# A nanobody on an acidic face of 6-phospho 3-hexuloisomerase

The surface that this nanobody covers on 6-phospho 3-hexuloisomerase centers on a helix rich in acidic residues and extends over a neighboring strand and several loops. Every structure and outcome described here is a computed prediction, with no measurement of affinity behind it.

The target, which may be one domain of the enzyme: MLTTEFLSEIVKELNSSVNQIADEEAEALVNGILQSKKVFVAGAGRSGFMAKSFAMRMMHMGIDAYVVGETVTPNYEKEDILIIGSGSGETKGLVSMAQKAKSIGGTIAAVTINPESTIGQLADIVIKMPGSPKDKSEARETIQPMGSLFEQTLLLFYDAVILRFMEKKGLDTKTMYGRHANLE

The starting nanobody: QVQLQESGGGLVQAGGSLRLSCAASGSISSIDYMGWYRQAPGKEREFVATIFRKGIIAYADSVKGRFTISRDNAKNTVYLQMNSLKPEDTAVYYCAVKASTPENPYEARRYWGQGTQVTVSS

In silico complex, binder last:
């Protein structure tokens, strides 16, 4: 199979994936962000890179967004939201973050394959992503290794959340361009 | 087992108002969210309004500003106040709850009511 044929198969998998995301769950995340003072994002591995990408776009829109664990990060308070992207919902460091956020009383959103996971049960908003092991039999859901489909869907979902926020706030590319980092 | 009982549907003139209610009963361990969905003839079911934990609410764009969702947590009851109704709002309105039960205490599932007809005449 040629590289472009693999790319075509990946796009097909993503198209099927996005049709399974509940509109009300995504809208709740958008509104959770709008109602919060600060936004904190977290993920592990490639999901962590997607969280960083999301935080950068939120900053472009004027959202007070932070990546958990970066050097210049303020405290998380009860008026804030923590958004965790985790396929399993069981990553130890992310579980610890969610437990701490719960004890503080802030809002927790989880984007996960497994709403029944530890992180999913701690969250106030759970966005279920496709790929639940419980709906799996012998059929393959993806040709891709590891959590690649989840991670790709996560990035695209975060970008869609940005577009929805822009629409609600009347933002456009010109407004966002003026907030782009200019020392790089 | 989770049971949903809807009420308040009916026939109304354009510009009128209706109030739907839906009570959830049965063996419920926790509720993630409750809400209203609708299905017009020949169309897919769409969300209308949902209420999440900590008072987070989502509305479909087509109803925002006209519909108001509320919840009585003590009664596990959700209400939908529908004002300024249009013929396009004509549909079967379904209550839904995403909840865990003692049989599935860690897995929230979506449970549906039987639906109530709302008809808005021009």
């Amino acid at each position: 199979m040629l590289t472009t044929e693999f790319l075509s198969e990946i796009v097909k998998e993503l198209n099927s994936s996005v049709n399974q995301i509940a509109d009300e769950e995504a809208e709740a995340l958008v509104n959770g962000i709008l109602q919060s003072k600060k936004v904190f994002v977290a993920g592990a591995g490639r999901s962590g890179f997607m969280a960083k990408s999301f935080a950068m776009r939120m900053m472009h829109m004027g959202i007070d967004a932070y990546v958990v664990g970066e050097t210049v990060t303020p405290n998380y308070e009860k008026e804030d939201i923590l958004i965790i992207g985790s396929g399993s919902g069981e990553t130890k460091g992310l579980v610890s973050m969610a437990q701490k956020a719960k004890s503080i009383g802030g809002t927790i959103a989880a984007v996960t394959i497994n709403p029944e996971s530890t992180i999913g049960q701690l969250a106030d908003i759970v966005i279920k992503m496709p790929g639940s092991p419980k709906d799996k039999s012998e059929a393959r859901e993806t040709i891709q290794p590891m959590g690649s489909l989840f991670e790709q869907t996560l990035l695209l979902f975060y970008d869609a959340v940005i577009l929805r926020f822009m629409e609600k706030k009347g933002l456009d590319t010109k407004t966002m361009y003026g907030r782009h980092a200019n020392l790089e | 087992q989770v049971q949903l009982q809807e009420s308040g549907g009916g026939l109304v003139q354009a510009g009128g108002s209706l109030r739907l209610s839906c009570a959830a009963s049965g063996s419920i361990s926790s509720i993630d969210y409750m809400g209203w969905y609708r299905q017009a003839p020949g169309k897919e079911r769409e969300f209308v309004a949902t209420i999440f934990r900590k008072g987070i609410i989502a509305y479909a764009d087509s109803v925002k500003g006209r519909f108001t969702i509320s919840r009585d947590n003590a009664k596990n009851t959700v209400y939908l106040q529908m004002n300024s109704l249009k013929p396009e709002d004509t549909a079967v309105y379904y209550c839904a709850v995403k909840a865990s039960t003692p049989e599935n205490p860690y897995e929230a599932r979506r449970y549906w009511g039987q639906g109530t007809q709302v008809t808005v005449s021009s």

Numbering runs sequentially along each chain and follows no antibody scheme. Every swap is made in the binder, and each mutant is built on and compared with the running best, initially the starting design.

## CDR2 and the acidic helix

The first mutant carries Ile56→Ala in CDR2, where the isoleucine rests against the target's Ala28 and Ile125. It scores far below the running best and is discarded. No reliable binding pose emerges. The branched side chain probably fills a nonpolar space between helix and strand that a lone methyl group cannot span.

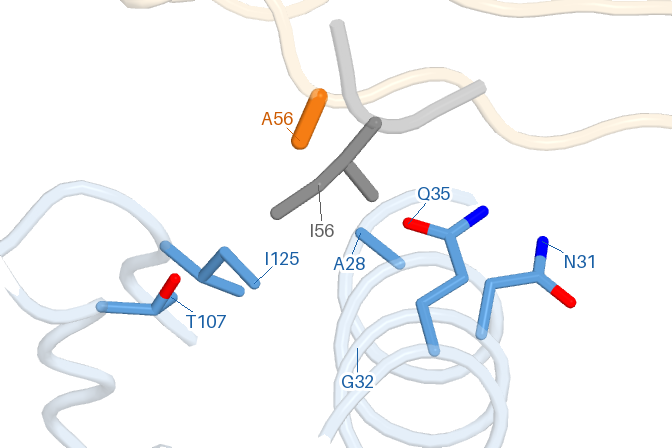
Ile56→Ala near target Ala28, Asn31 and Ile125, with the old side chain in gray, the new one in orange and the target's residues in blue. Dashes in these pictures mark polar contacts in a single prediction; the text counts only contacts that most of the models share.

Next, Phe52→Tyr is combined with Lys98→Gly. The CDR2 phenylalanine lies across the target's Glu24, Glu25 and Ala28, while the CDR3 lysine forms a salt bridge with Glu25. The calculation strongly disfavors the pair, and the running best stands. Again the binder cannot be placed with confidence. Either a hydroxyl added to a closely packed ring or the loss of a positive charge beside the acidic helix could be responsible.

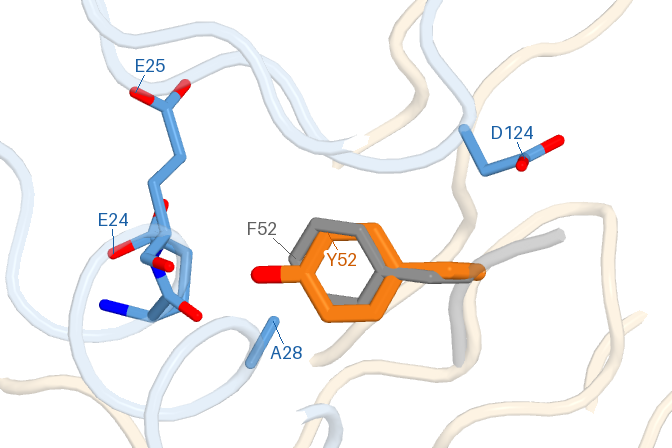
Phe52→Tyr, with the mutant laid onto the earlier design's pose, near target Glu24, Glu25, Ala28 and Asp124.

Tyr33→His and Lys98→Arg together alter the surroundings of the target's Glu25. The CDR1 tyrosine packs against Glu24 and Glu25 and hydrogen-bonds to the latter, which is also the lysine's partner. This mutant scores well below the running best and is dropped. Yet the histidine keeps the tyrosine's contacts, and the arginine keeps the salt bridge while also pressing against target Glu25 and Lys128. CDR3 gains contacts with target Pro115, Glu116 and Pro133, but CDR2 loosens: Arg53 leaves target Asp124, Lys54 loses its hydrogen bond to target Gly105, and Ile56 leaves target Ala28. The binder may have shifted at CDR2's expense, though neither swap can be singled out.

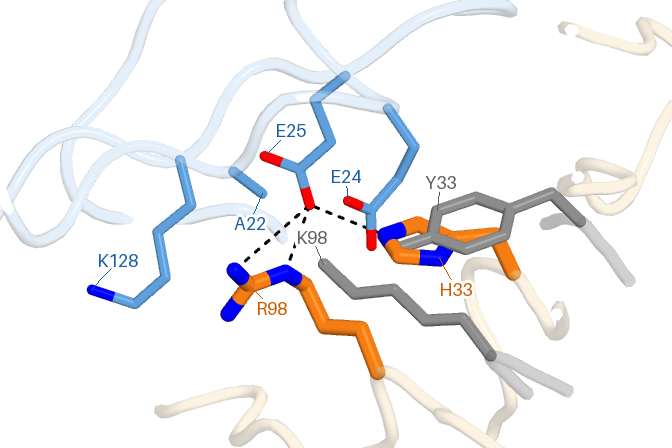
Tyr33→His and Lys98→Arg near target Ala22, Glu24, Glu25 and Lys128.

## CDR3 and the loop beside the helix face

Ala108→Val enlarges a CDR3 residue that makes no lasting contact with the target. The mutant scores above the starting design and becomes the running best. The valine packs against the target's Pro115 and Glu116. Elsewhere, binder Arg53 gains a hydrogen bond to the backbone of target Gln121, while binder Lys54 gives up its salt bridge with target Asp124. The likely benefit is that the added methyl groups reach nonpolar surface, on the proline ring and the stem of the glutamate, that alanine leaves uncovered.

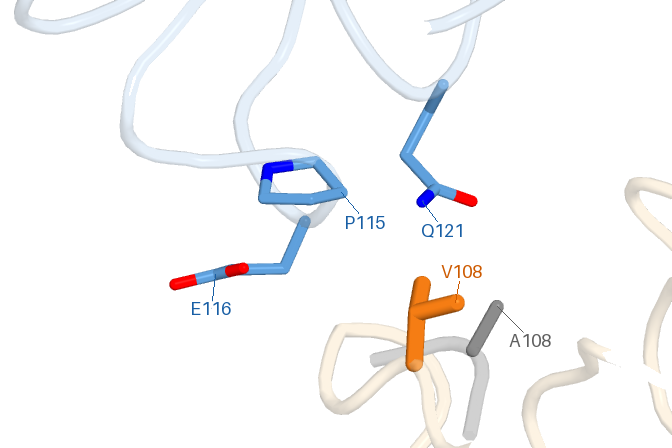
Ala108→Val near target Pro115, Glu116 and Gln121.

Nearby, Tyr106→Val replaces a binder ring that only grazes the target's Glu116. The mutant scores level with the running best, so the tyrosine stays. Valine brushes the same glutamate, suggesting that the ring contributes little to the interface.

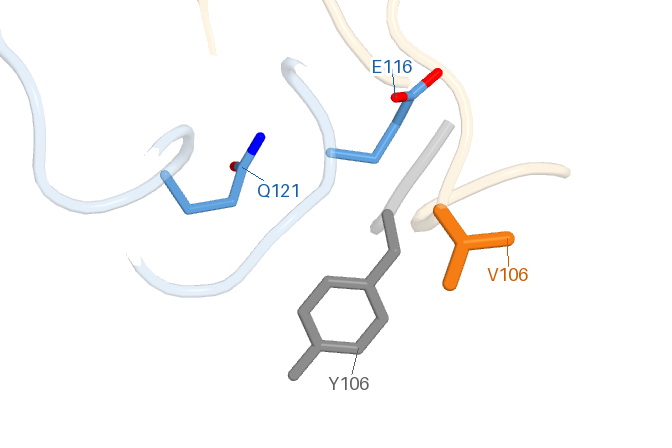
Tyr106→Val near target Glu116 and Gln121.

## Around the target's Glu24, Glu25 and Glu27

Tyr33→Met exchanges the ring that covers target Glu24 and Glu25, and hydrogen-bonds to Glu25, for a flexible chain. The calculation disfavors it heavily, and it is not kept. The methionine finds no steady partner, and binder Val108 loses touch with target Glu116. Methionine has neither a flat face to lay on the glutamates nor a hydrogen-bond donor, and both losses plausibly matter.

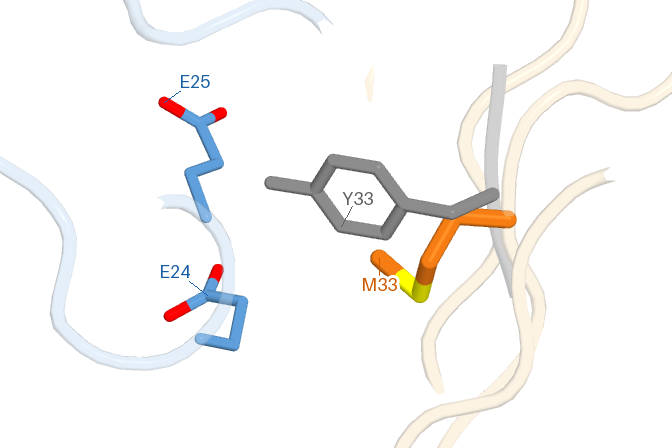
Tyr33→Met near target Glu24 and Glu25.

Arg110→His changes a CDR3 residue that, in the running best, forms salt bridges with target Glu24 and Glu25. The mutant scores about the same and is not adopted. Histidine makes only glancing contact with Glu24, and binder Lys54 loses its hydrogen bond to the backbone of target Gly106. The arginine's bridges appear dispensable, perhaps because water competes for them or because other binder residues already engage these glutamates.

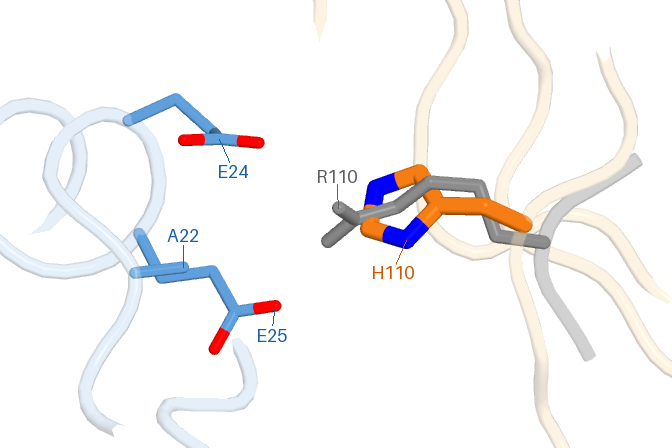
Arg110→His near target Ala22, Glu24 and Glu25.

Ala58→Asn and Tyr59→Asn come together at the end of CDR2. The alanine sits against the target's Glu27, which the tyrosine just skims. The pair scores far below the running best and is set aside. No dependable pose is found. Asparagine may be too large for the alanine's place, or removing the tyrosine may unsettle the nanobody's own fold, and this mutant cannot distinguish the two.

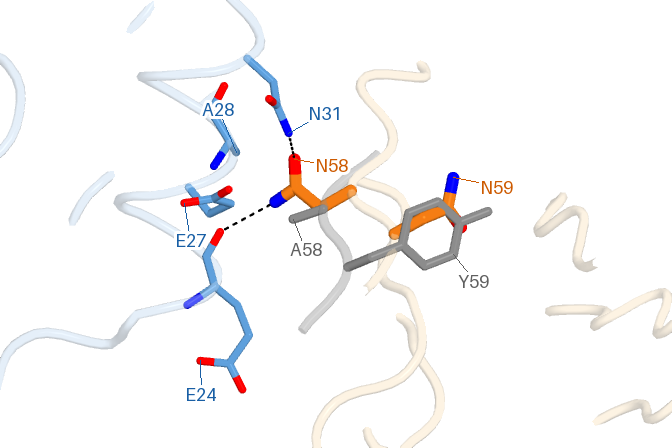
Ala58→Asn and Tyr59→Asn near target Glu24, Glu27, Ala28 and Asn31.

## Between the helix and the strand

Phe52→Tyr returns, now with Ile57→Leu. In the running best, the phenylalanine touches target Glu24, Glu25, Ala28 and Ile125, and the isoleucine hydrogen-bonds through its backbone to target Asn31. The mutant is strongly disfavored, leaving the running best unchanged. Leucine preserves the backbone bond. The new tyrosine hydrogen-bonds to the backbone of Glu24, but of the old packing it retains only Ala28, and binder Tyr33 loses its hold on both glutamates. Binder Arg53 gains a salt bridge with target Asp124 but approaches the like charge of target Lys102, while binder Ile56 picks up target Gly32. One reading is that accommodating the hydroxyl displaces the aromatic cover of the helix.

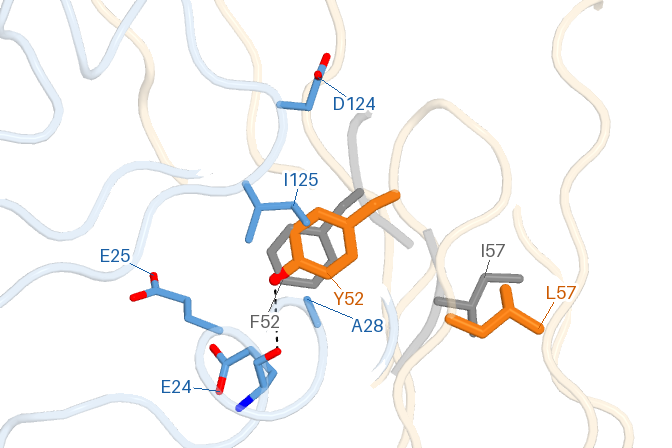
Phe52→Tyr and Ile57→Leu near target Glu24, Glu25, Ala28, Asp124 and Ile125.

Another mutant pairs Arg53→Lys with Pro105→Leu. The arginine hydrogen-bonds to the backbones of target Gln121 and Ala123 and packs on Asp124, whereas the CDR3 proline has no steady partner. The calculation neither favors nor disfavors the pair, and both original residues remain. Lysine keeps the Ala123 bond and the Asp124 packing but lets go of Gln121, and leucine lightly touches target Glu116. Either long, positive side chain seems adequate at position 53.

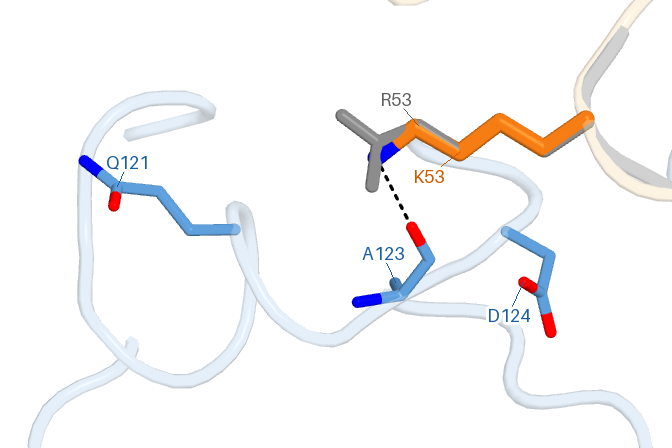
Arg53→Lys near target Gln121, Ala123 and Asp124.

Lys98→Trp puts a large ring in place of the lysine that pairs with target Glu25. It scores far below the running best and goes no further. The model yields no trustworthy pose. Lost charge and added bulk could both contribute. Since the earlier mutant containing arginine here also fell despite keeping the bridge, fit may matter alongside charge, although that mutant carried a second swap.

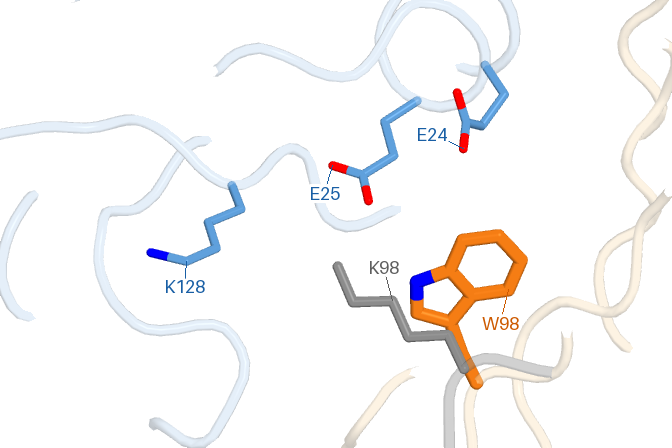
Lys98→Trp, with the mutant laid onto the earlier design's pose, near target Glu24, Glu25 and Lys128.

Phe52→Ser with Lys98→Arg changes both the ring spanning target Glu24, Glu25, Ala28 and Ile125 and the lysine bridged to Glu25. The calculation disfavors this mutant by a wide margin, and neither swap is retained. Its placement on the target is uncertain. Serine would leave most of the ring's space empty, a plausible cause, but the arginine's share remains unknown.

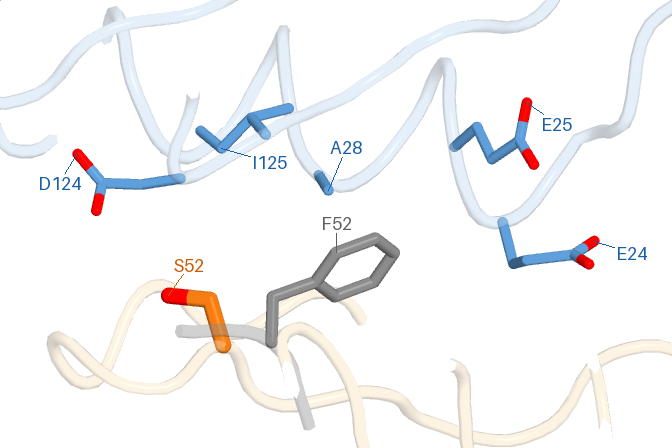
Phe52→Ser near target Glu24, Glu25, Ala28, Asp124 and Ile125.

## The rim of the interface

Asp32→Phe in CDR1 is joined by Ser100→Thr in CDR3. The aspartate has only marginal contact with the target's Val126, and the serine has no steady partner. This mutant is favored by the calculation and takes over as the running best, keeping Val108. The phenylalanine packs on target Pro115 and Val126, the threonine grazes target Gln121, and binder Ser30 gains a hydrogen bond to Gln121. An aromatic ring should suit that nonpolar patch better than a carboxylate does, but no mutant separates the two swaps, so the credit belongs to the pair.

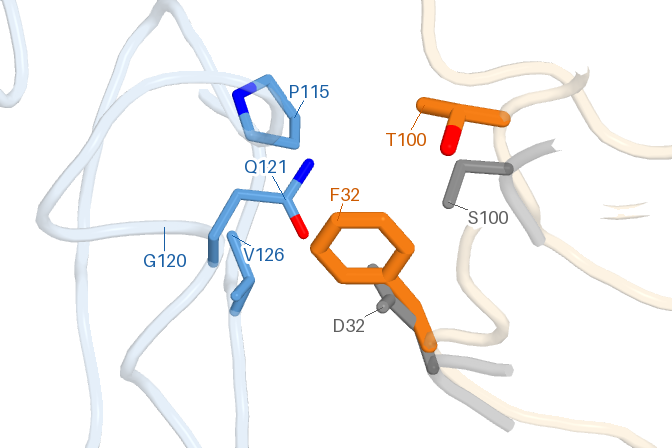
Asp32→Phe and Ser100→Thr near target Pro115, Gly120, Gln121 and Val126.

Pro105→Arg replaces a binder proline that now skims the target's Glu116. The mutant scores on a par with the running best and is left aside. Arginine brushes target Glu116 and Gln121 without forming a salt bridge. As with leucine earlier, the side chain probably lies too far out to matter much.

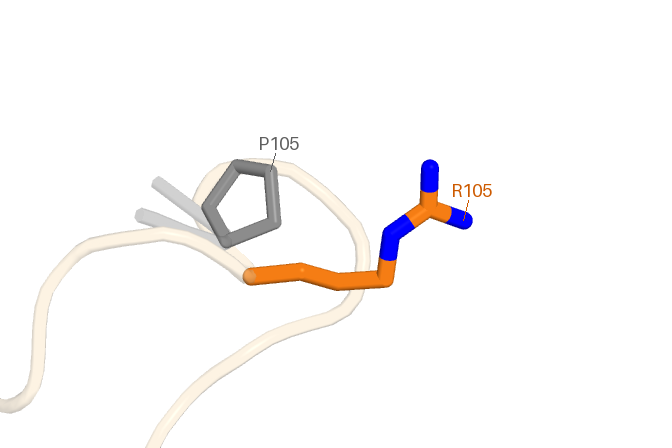
Pro105→Arg, with no target residue close enough to be drawn.

Ile57→Leu is next combined with Arg110→Asp. The isoleucine makes its backbone bond to target Asn31, and the arginine here bridges to target Glu24. The calculation shows no clear preference, so the running best holds. Leucine again keeps the backbone bond, which needs no particular side chain, and the aspartate has no lasting contact with the target. This tolerance of leucine points to Phe52→Tyr as the likelier cause of the earlier drop when those two swaps were combined.

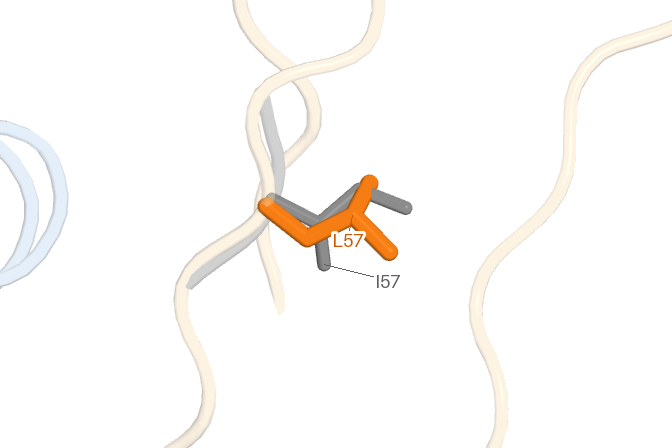
Ile57→Leu, with no target residue close enough to be drawn.

Arg110→Asn substitutes a neutral amide for the arginine paired with target Glu24. It scores much like the running best and is not carried forward. Asparagine makes no steady contact. With histidine, aspartate and asparagine all tolerated, this salt bridge appears to add little to predicted binding.

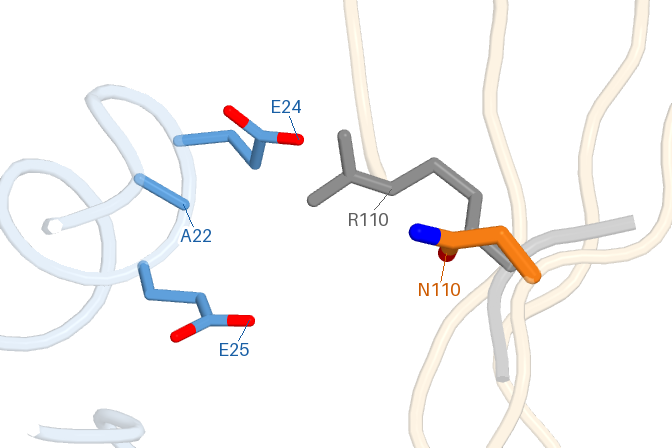
Arg110→Asn near target Ala22, Glu24 and Glu25.

## The interface as a whole

The best design overall carries Asp32→Phe, Ser100→Thr and Ala108→Val. It scores far above the starting nanobody, and its interface is predicted with confidence.

Its sequence: QVQLQESGGGLVQAGGSLRLSCAASGSISSIFYMGWYRQAPGKEREFVATIFRKGIIAYADSVKGRFTISRDNAKNTVYLQMNSLKPEDTAVYYCAVKATTPENPYEVRRYWGQGTQVTVSS

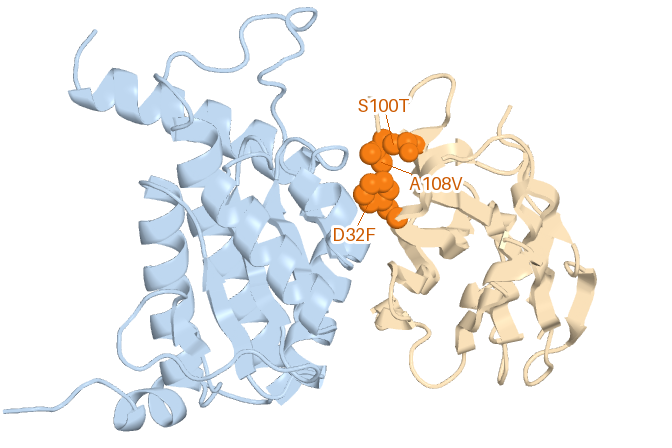
The whole final complex, with the target in pale blue, the binder in pale orange and the side chains that differ from the start as orange spheres.

The predictions favor a closely fitted core over the target's acidic helix. On the binder, this means a hydrogen-bonding aromatic, Tyr33, over target Glu24 and Glu25, a branched nonpolar Ile56 against target Ala28 and Ile125, and a slender, positive Lys98 beside target Glu25. Phe52, Ala58 and Tyr59 also seem best preserved, though they were changed only in double mutants. The framework's Tyr37 and Phe47 cover the same helix but remain untested.

Beyond that core, the predictions favor nonpolar side chains that reach the target's Pro115 and Val126: Val108 against the proline, and Phe32, introduced together with Thr100, against both. Binder positions 105, 106 and 110 tolerate varied side chains, while position 53 accepts lysine and position 57 leucine. The changes that the predictions advise against are shrinking Ile56, removing the ring at position 33, putting tyrosine or serine at 52, and replacing Lys98, especially with a bulky neutral residue.